Biochemist: The target is a VOC domain-containing protein from unclassified Planctomycetota: MARFHHVGVPSKVRRDGETYLEGGKVHITDPGRHPYGFEYLRFERGSPLPKELQTMPHVAFMVESVEAALEGEKVVLPPLDATPELRVAFIMKDGVLIEVMQRR

The starting antibody Fv, with heavy (HC) and light (LC) chains each numbered sequentially: VH: QVQLQQSGPELVRPGVSVKISCKGSGYTMTDDAMHWVKQSHAKSLEWIGVFYYDNGKKNYNQKFKGRATMTVDKSSSTAYMELARLTSEDSAIYYCARDSVESLFANIMYYWGQGTSVTVSS VL: DIVLTQSPASLAVSLGQRATISCRASESLTFMFGDLVNWFQQKPGQPPKLLISAASTRDSGVPARFIGSGSGTDFSLNIHPVEEDDTAMYFCQQTLNKPLTFGGGTKLEIK

Computed backbone of the complex, before any changes:
Amino acid sequence: MARFHHVGVPSKVRRDGETYLEGGKVHITDPGRHPYGFEYLRFERGSPLPKELQTMPHVAFMVESVEAALEGEKVVLPPLDATPELRVAFIMKDGVLIEVMQRR
Amino acid sequence: QVQLQQSGPELVRPGVSVKISCKGSGYTMTDDAMHWVKQSHAKSLEWIGVFYYDNGKKNYNQKFKGRATMTVDKSSSTAYMELARLTSEDSAIYYCARDSVESLFANIMYYWGQGTSVTVSS
Amino acid sequence: DIVLTQSPASLAVSLGQRATISCRASESLTFMFGDLVNWFQQKPGQPPKLLISAASTRDSGVPARFIGSGSGTDFSLNIHPVEEDDTAMYFCQQTLNKPLTFGGGTKLEIK
């Protein structure tokens, strides 16, 4: 069973507590520090991440297996290890951008 | 406002166990994790382990595995760390520290308890 | 285990001047999108307080005079201008691999 985790919100507004992810050319905030669980994402020009991630809100879920969650789905960003402990991927389902996340 | 309140000082004899509590308040339980950290007299900091609230998974520093036991009572928002077979080397201040949402920001210890002094006297 | 070596172990800095604290890792702390290094301040009788995460991100309420920088294996915390209230121990921490490990600490005094 997937467990809701956060909402990703693309934004051009600079915010306190942004962490810059150089490989994605994106500044992100910690959703755990937000009352509604919002992860704001502020992208720089030339980000290598898919356009969907740069323009669309996303809903993120913890799952038991990222690979299993992708079966039969339209993959937007293939599985990657965002940290040594966290594997993520993005899918598009019914017009909704979904992040699936697995603690390794 | 997030607060972590730890149990009071412990004076114990070698060979016994101590169980330290850490009660959280001022936030809603989600998929946070609780860390435990030892600070010895030399001021050095050692990570003991982490307990993940969502699934109960634990990771221990190998140095403490088999002696340290981390548990959580979600209904009272209280985490516990029990350390067994104490020696004088275990005399230290023990902290609980909470990270936020499990993501790229995991293992960032945003909030700390006040510390619990443990003295092991022979 | 990843070893973090802080230097100096102790320094005394005049009010208003710059304090620089170094943290060197036994292996690169860069992963995917960033460097997994935190900095903590610990005043006497108090628990550690988070200052910087991800090598350079100031936590909420931390004054702009605290600047974290560096990448790979070499990181620094700069405090400028140093104020009386900055007398404390400072620790770096890596979160790339478990066990999570801390530097040995740096004592900053205002002379």
């Amino acid at each position: 069973m997937a467990r809701f985790h956060h909402v990703g919100v693309p934004s051009k507004v600079r915010r306190d507590g942004e962490t810059y992810l150089e490989g994605g050319k994106v500044h992100i905030t910690d959703p755990g520090r937000h009352p509604y669980g919002f992860e704001y994402l502020r992208f720089e020009r030339g980000s290598p991440l898919p356009k969907e991630l740069q323009t669309m809100p996303h809903v993120a879920f913890m799952v038991e297996s990222v690979e299993a969650a992708l079966e039969g789905e339209k993959v937007v960003l293939p599985p990657l290890d965002a940290t040594p402990e966290l594997r993520v991927a993005f899918i598009m389902k019914d017009g909704v951008l979904i992040e699936v996340m697995q603690r390794r | 406002q997030v607060q972590l309140q730890q149990s009071g000082p412990e004076l114990v004899r070698p060979g016994v166990s101590v169980k330290i509590s850490c009660k959280g308040s001022g936030y809603t339980m989600t998929d946070d994790a609780m860390h435990w950290v030892k600070q010895s007299h030399a001021k050095s900091l050692e990570w003991i382990g982490v307990f993940y609230y969502d699934n109960g998974k634990k990771n221990y520093n190998q140095k403490f595995k088999g002696r340290a036991t981390m548990t959580v009572d979600k209904s009272s928002s209280t985490a516990y760390m029990e350390l067994a077979r104490l020696t004088s080397e275990d005399s230290a201040i023990y902290y609980c520290a909470r990270d936020s949402v499990e993501s790229l920001f995991a293992n960032i210890m945003y909030y700390w308890g006040q510390g619990t002094s443990v003295t092991v006297s022979s | 285990d990843i070893v973090l070596t802080q230097s100096p172990a102790s320094l005394a800095v005049s009010l208003g001047q710059r304090a620089t604290i170094s943290c060197r890792a036994s292996e690169s702390l860069t992963f995917m999108f960033g460097d997994l290094v935190n900095w903590f301040q610990q005043k006497p009788g108090q628990p550690p307080k988070l200052l910087i995460s991800a090598a350079s991100t100031r936590d909420s309420g931390v004054p702009a005079r605290f600047i974290g920088s560096g990448s790979g294996t070499d990181f620094s915390l700069n405090i400028h201008p140093v104020e009386e209230d900055d007398t404390a121990m400072y620790f770096c921490q890596q979160t790339l691999n478990k066990p999570l490990t801390f530097g040995g600490g740096t004592k900053l005094e205002i002379k």

Structural biologist: All the structures and binding effects here are computed, not measured.

Biochemist: HC Val101 packs against target His5, Pro31 and Gly32. How does V101Y fare against the starting design?

Structural biologist: About equally, by prediction. Tyrosine packs on His5 and hydrogen-bonds to it through the backbone, but leaves Pro31 and Gly32. The changes probably cancel.

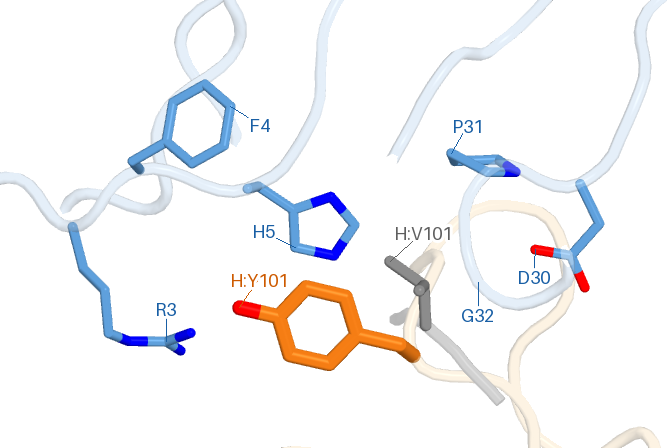
HC V101Y near target His5, Pro31 and Gly32, with the old side chain gray, the new one orange and target residues blue. Only one of the repeated predictions is pictured each time, with dashes for its possible hydrogen bonds; a bond that most other predictions lack is treated as absent in the text.

Biochemist: HC Tyr52 hydrogen-bonds to target Glu85 and rests on Arg103. Is Y52F harmful or helpful?

Structural biologist: Neither; it is predicted to be roughly neutral. The ring stays on Arg103 while the hydrogen bond goes, so the hydroxyl seems dispensable.

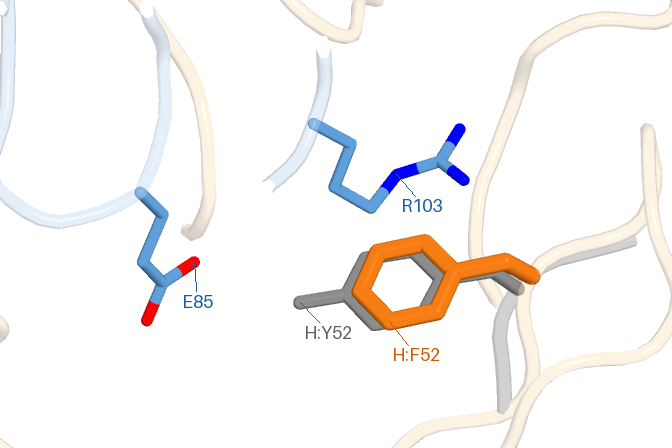
HC Y52F beside target Glu85 and Arg103.

Biochemist: HC Asp31 forms a salt bridge with target Arg3 and a hydrogen bond to His5. What does D31E do?

Structural biologist: Predicted binding is essentially unaltered. Glutamate finds no steady partner, and LC Phe33 loses its backbone hydrogen bond to target Glu22. Apparently these contacts contribute little here.

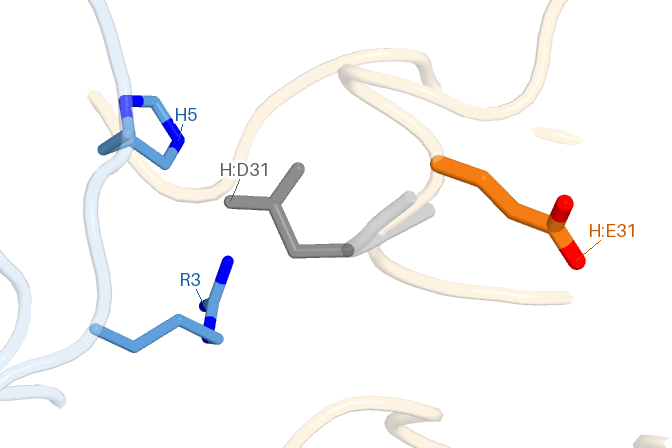
HC D31E with target Arg3 and His5.

Biochemist: HC Tyr111 lies against target Arg33 and hydrogen-bonds to it. Is Y111D tolerated?

Structural biologist: No, predicted affinity falls sharply, and no reliable bound arrangement emerges. Aspartate could pair with arginine in principle, but is probably too short to replace the ring's broad contact.

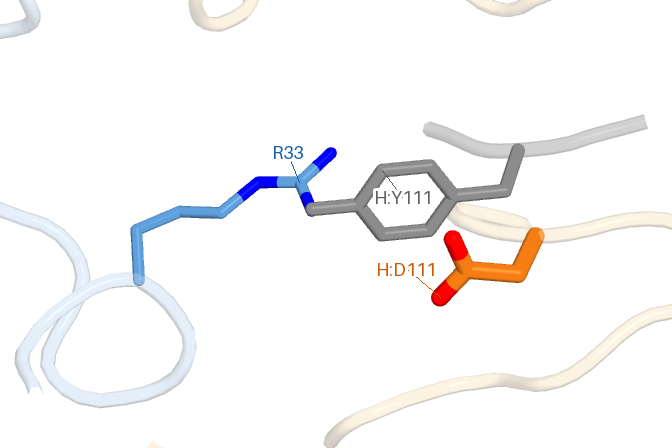
HC Y111D next to target Arg33.

Biochemist: LC Leu96 touches target Pro84. Is the L96F variant worth pursuing?

Structural biologist: Yes, it is predicted to bind better and becomes the running best. Phenylalanine also meets Pro84, although LC Phe33 loses its backbone bond to target Glu22. Aromatic rings stack well on proline, which may explain the gain.

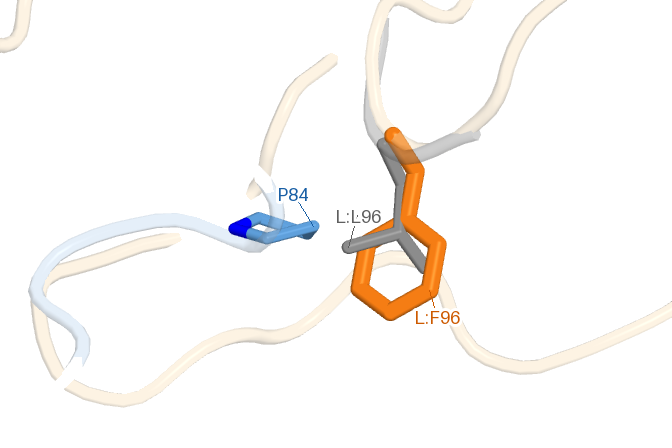
LC L96F beside target Pro84.

Biochemist: LC Thr57 now contacts target Gly17, Glu18 and Thr19, hydrogen-bonding to Thr19 and the Glu18 backbone. Would T57L strengthen the grip?

Structural biologist: No, the predicted grip is far weaker, with no dependable placement on the target. Leucine lacks the hydroxyl and probably crowds this close, polar contact.

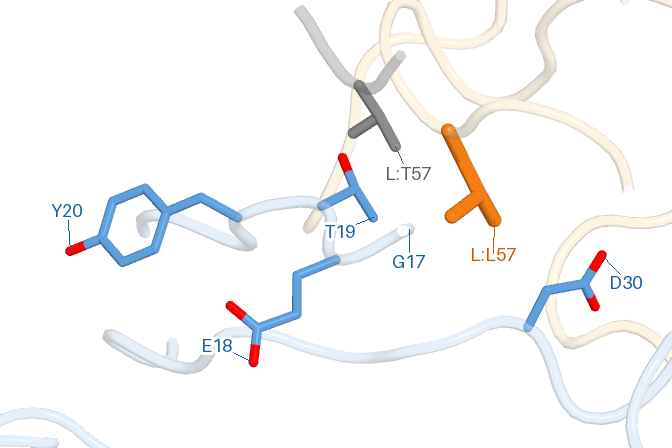
LC T57L near target Gly17, Glu18 and Thr19.

Biochemist: With that same threonine as the reference, how does LC T57Y fare?

Structural biologist: Far worse than the running best in the prediction, again without a trustworthy complex. Tyrosine has a hydroxyl, but on a long, rigid ring that presumably cannot fit.

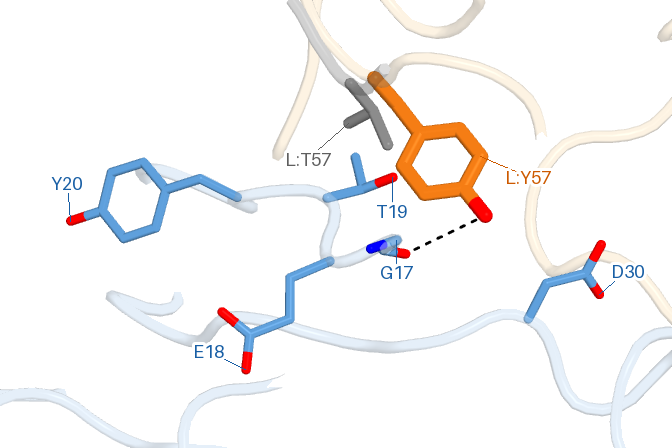
LC T57Y near target Gly17, Glu18 and Thr19.

Biochemist: HC Asn55 only grazes target Arg103. Does N55W help or harm?

Structural biologist: Neither, as modelled. Tryptophan does settle against Arg103, but the position may be too peripheral for that to matter.

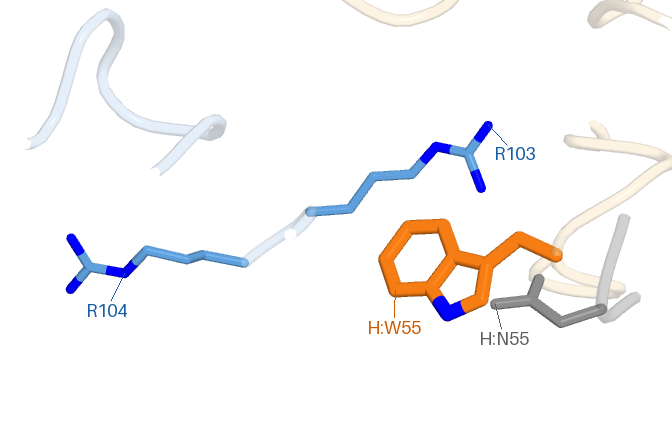
HC N55W with target Arg103 and Arg104.

Biochemist: Back to LC Thr57, on target Gly17 to Thr19. What is the effect of T57S?

Structural biologist: Favourable: predicted binding improves, and the mutation joins L96F in the running best. Serine touches Thr19 and hydrogen-bonds to the Tyr20 backbone instead.

Elsewhere, HC Tyr52 bonds to target Glu85, HC Lys57 to the target Arg104 backbone, and LC Phe33 again to Glu22, while HC Phe105 leaves target Pro31. Considering leucine and tyrosine too, I infer that this site suits a small, polar side chain.

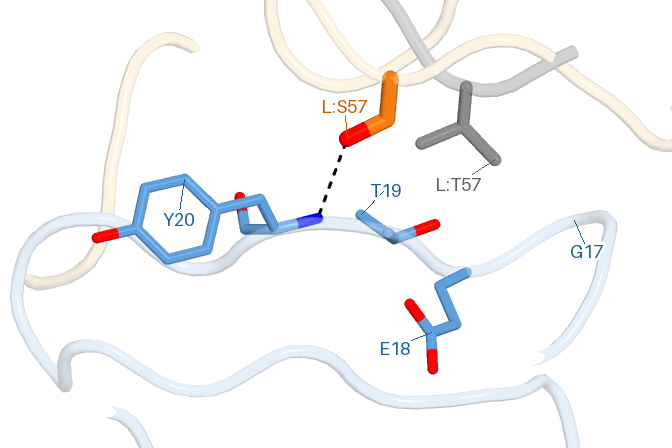
LC T57S alongside target Glu18, Thr19 and Tyr20.

Biochemist: LC Leu36 sits against target Pro84. Is L36F tolerated?

Structural biologist: No, predicted affinity drops. The ring contacts Thr83 instead of Pro84, suggesting that it cannot fit where leucine does. Being near this proline does not guarantee a benefit from an aromatic.

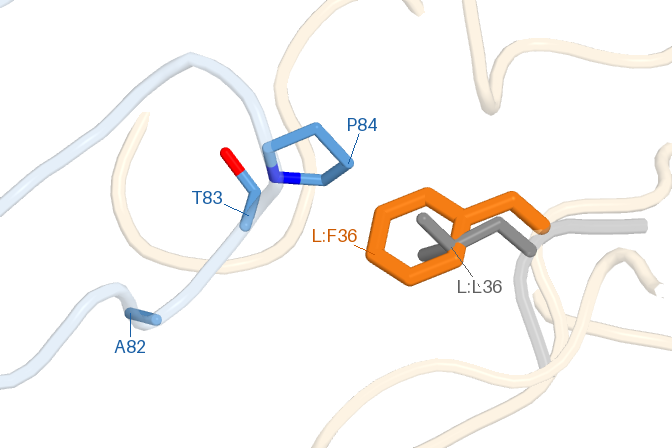
LC L36F near target Ala82, Thr83 and Pro84.

Biochemist: LC Phe33 covers target Leu21, Gly23, Gly24, Leu80 and Ala82, with backbone-to-backbone hydrogen bonds to Glu22 and Gly23. Is F33L worth pursuing?

Structural biologist: No, it is expected to bind worse. Leucine loses Gly24, Leu80 and the bond to Gly23, and HC Lys57 lets go of target Arg104. The smaller side chain probably underfills this hydrophobic patch.

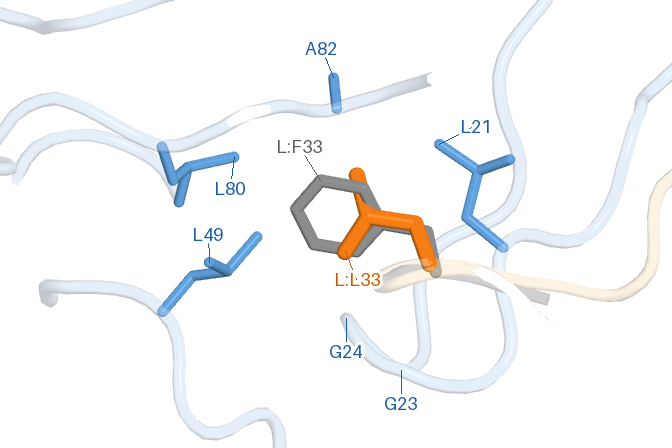
LC F33L among target Leu21, Gly23, Gly24, Leu80 and Ala82.

Biochemist: HC Leu104 packs against target Leu21. Would L104Y tighten the hold?

Structural biologist: No, the computed hold is much weaker, and the binding geometry becomes uncertain. Tyrosine may be too bulky or polar for this part of CDR-H3, though the leucine's contact alone does not explain so large a loss.

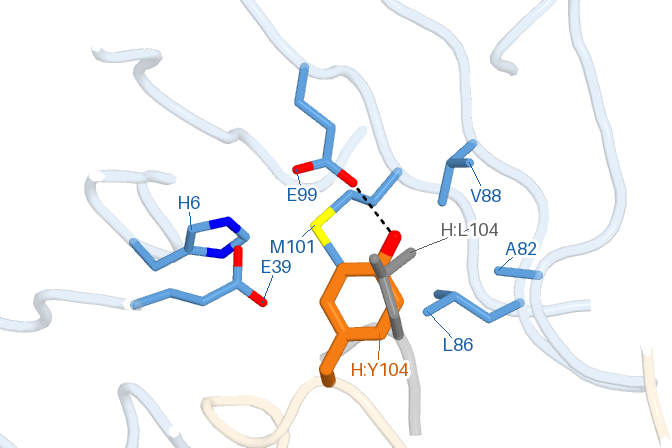
HC L104Y with target His6, Glu39, Ala82 and Leu86.

Biochemist: HC Tyr110 lies on target Asp30 and Arg33. How does Y110Q compare with the running best?

Structural biologist: It is predicted to fare far worse. Glutamine hardly reaches either residue, and LC Ser60 and Gly61 lose their hydrogen bonds to target Asp16. HC Val101 gains target Leu86 and HC Glu102 gains Ile28, but that glutamate also approaches the like-charged Asp30. The ring probably braces the loop.

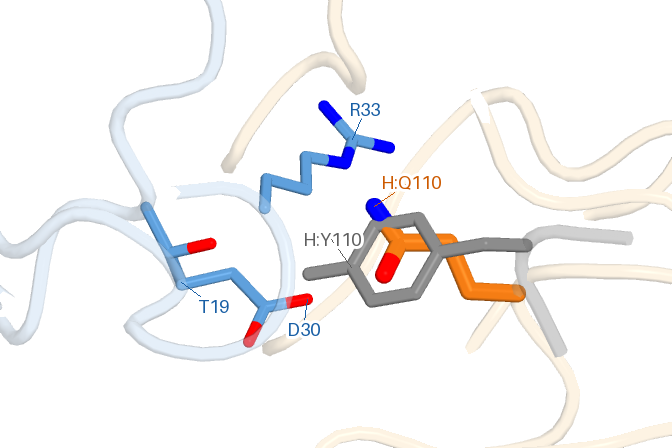
HC Y110Q near target Asp30 and Arg33.

Biochemist: LC Phe31 spans target Asp81, Ala82, Thr83 and Pro84. Is F31N helpful or harmful?

Structural biologist: Very harmful, by prediction. Asparagine offers only a hydrogen bond to the Ala82 backbone. LC Phe33 also slips off target Gly23 and Gly24, and LC Leu36 off Pro84, so the ring seems to support its CDR-L1 neighbours too.

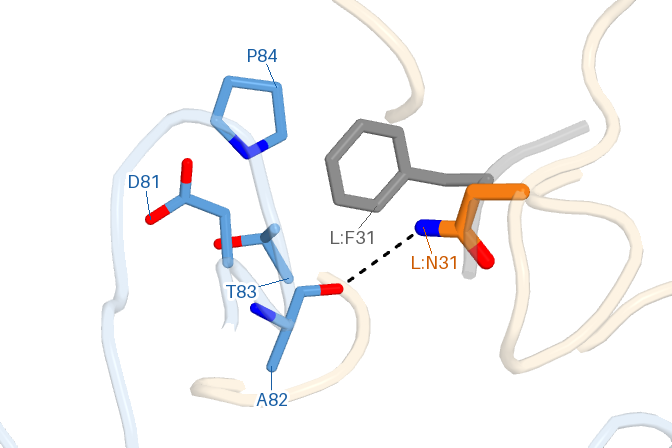
LC F31N along target Asp81, Ala82, Thr83 and Pro84.

Biochemist: HC Glu102 packs and forms a salt bridge with target Arg103, and its backbone hydrogen-bonds to His5. How would you characterise E102M?

Structural biologist: Strongly favourable: predicted binding improves greatly, making this the running best. Methionine lies instead on target Ile28, Asp30 and Pro31. HC Val101 gains target Leu86 and Met101, and HC Ser103 hydrogen-bonds to target His6. HC Phe105 leaves target Thr19, while LC Asp35 escapes the like-charged target Glu22.

Shedding a charge near an acidic site probably lets the loop reseat, with benefits that outweigh the salt bridge.

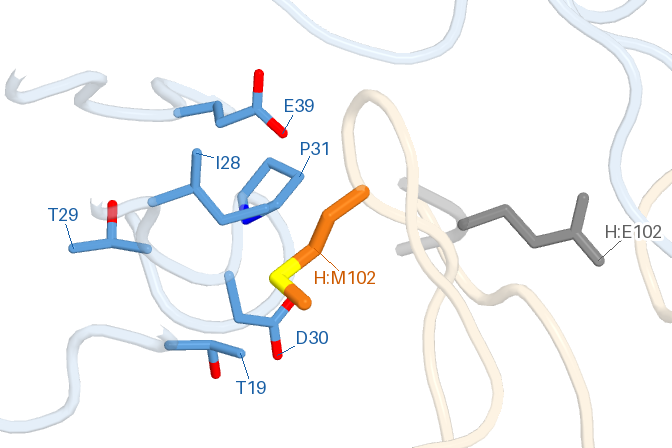
HC E102M near target Ile28, Asp30 and Pro31, with the old binder laid onto the new pose.

Biochemist: Which design is best overall?

Structural biologist: The one carrying LC L96F, LC T57S and HC E102M, predicted to bind far better than the start, with a confidently modelled interface: VH: QVQLQQSGPELVRPGVSVKISCKGSGYTMTDDAMHWVKQSHAKSLEWIGVFYYDNGKKNYNQKFKGRATMTVDKSSSTAYMELARLTSEDSAIYYCARDSVMSLFANIMYYWGQGTSVTVSS VL: DIVLTQSPASLAVSLGQRATISCRASESLTFMFGDLVNWFQQKPGQPPKLLISAASSRDSGVPARFIGSGSGTDFSLNIHPVEEDDTAMYFCQQTFNKPLTFGGGTKLEIK

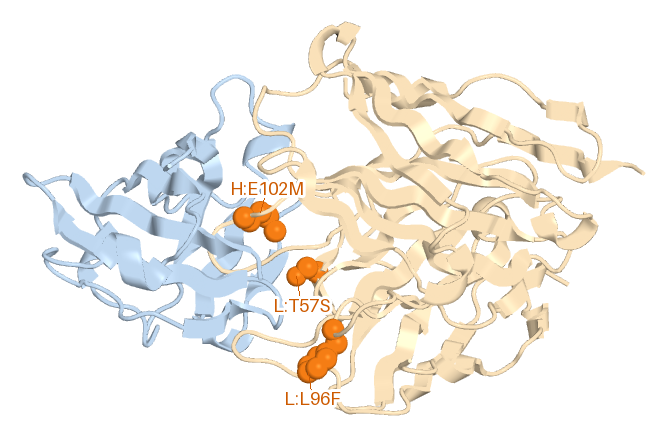
The whole final complex, with the target pale blue, the binder pale orange and side chains that differ from the start as orange spheres.

Biochemist: What does this target want from a binder?

Structural biologist: The predictions favor aromatic rings at LC 31, 33 and 96, covering the target's Leu21 to Gly24 and Leu80 to Pro84 stretches, and tyrosines at HC 110 and 111 against target Arg33. They favor small, polar serine at LC 57 by target Thr19 and Tyr20, and flexible, uncharged methionine at HC 102 on target Ile28 and Pro31. In the final model, HC Ser103 also hydrogen-bonds to target His6, Glu39, His58 and Glu99, though no variant tests it.

They disfavor bulk at LC 57, aromatics replacing the leucines at LC 36 and HC 104, and smaller or polar substitutes for the rings at LC 31, LC 33, HC 110 and HC 111. The mutations tried at HC 31, 52, 55 and 101 make little predicted difference. Overall, well-fitted packing appears to matter more here than the salt bridges examined.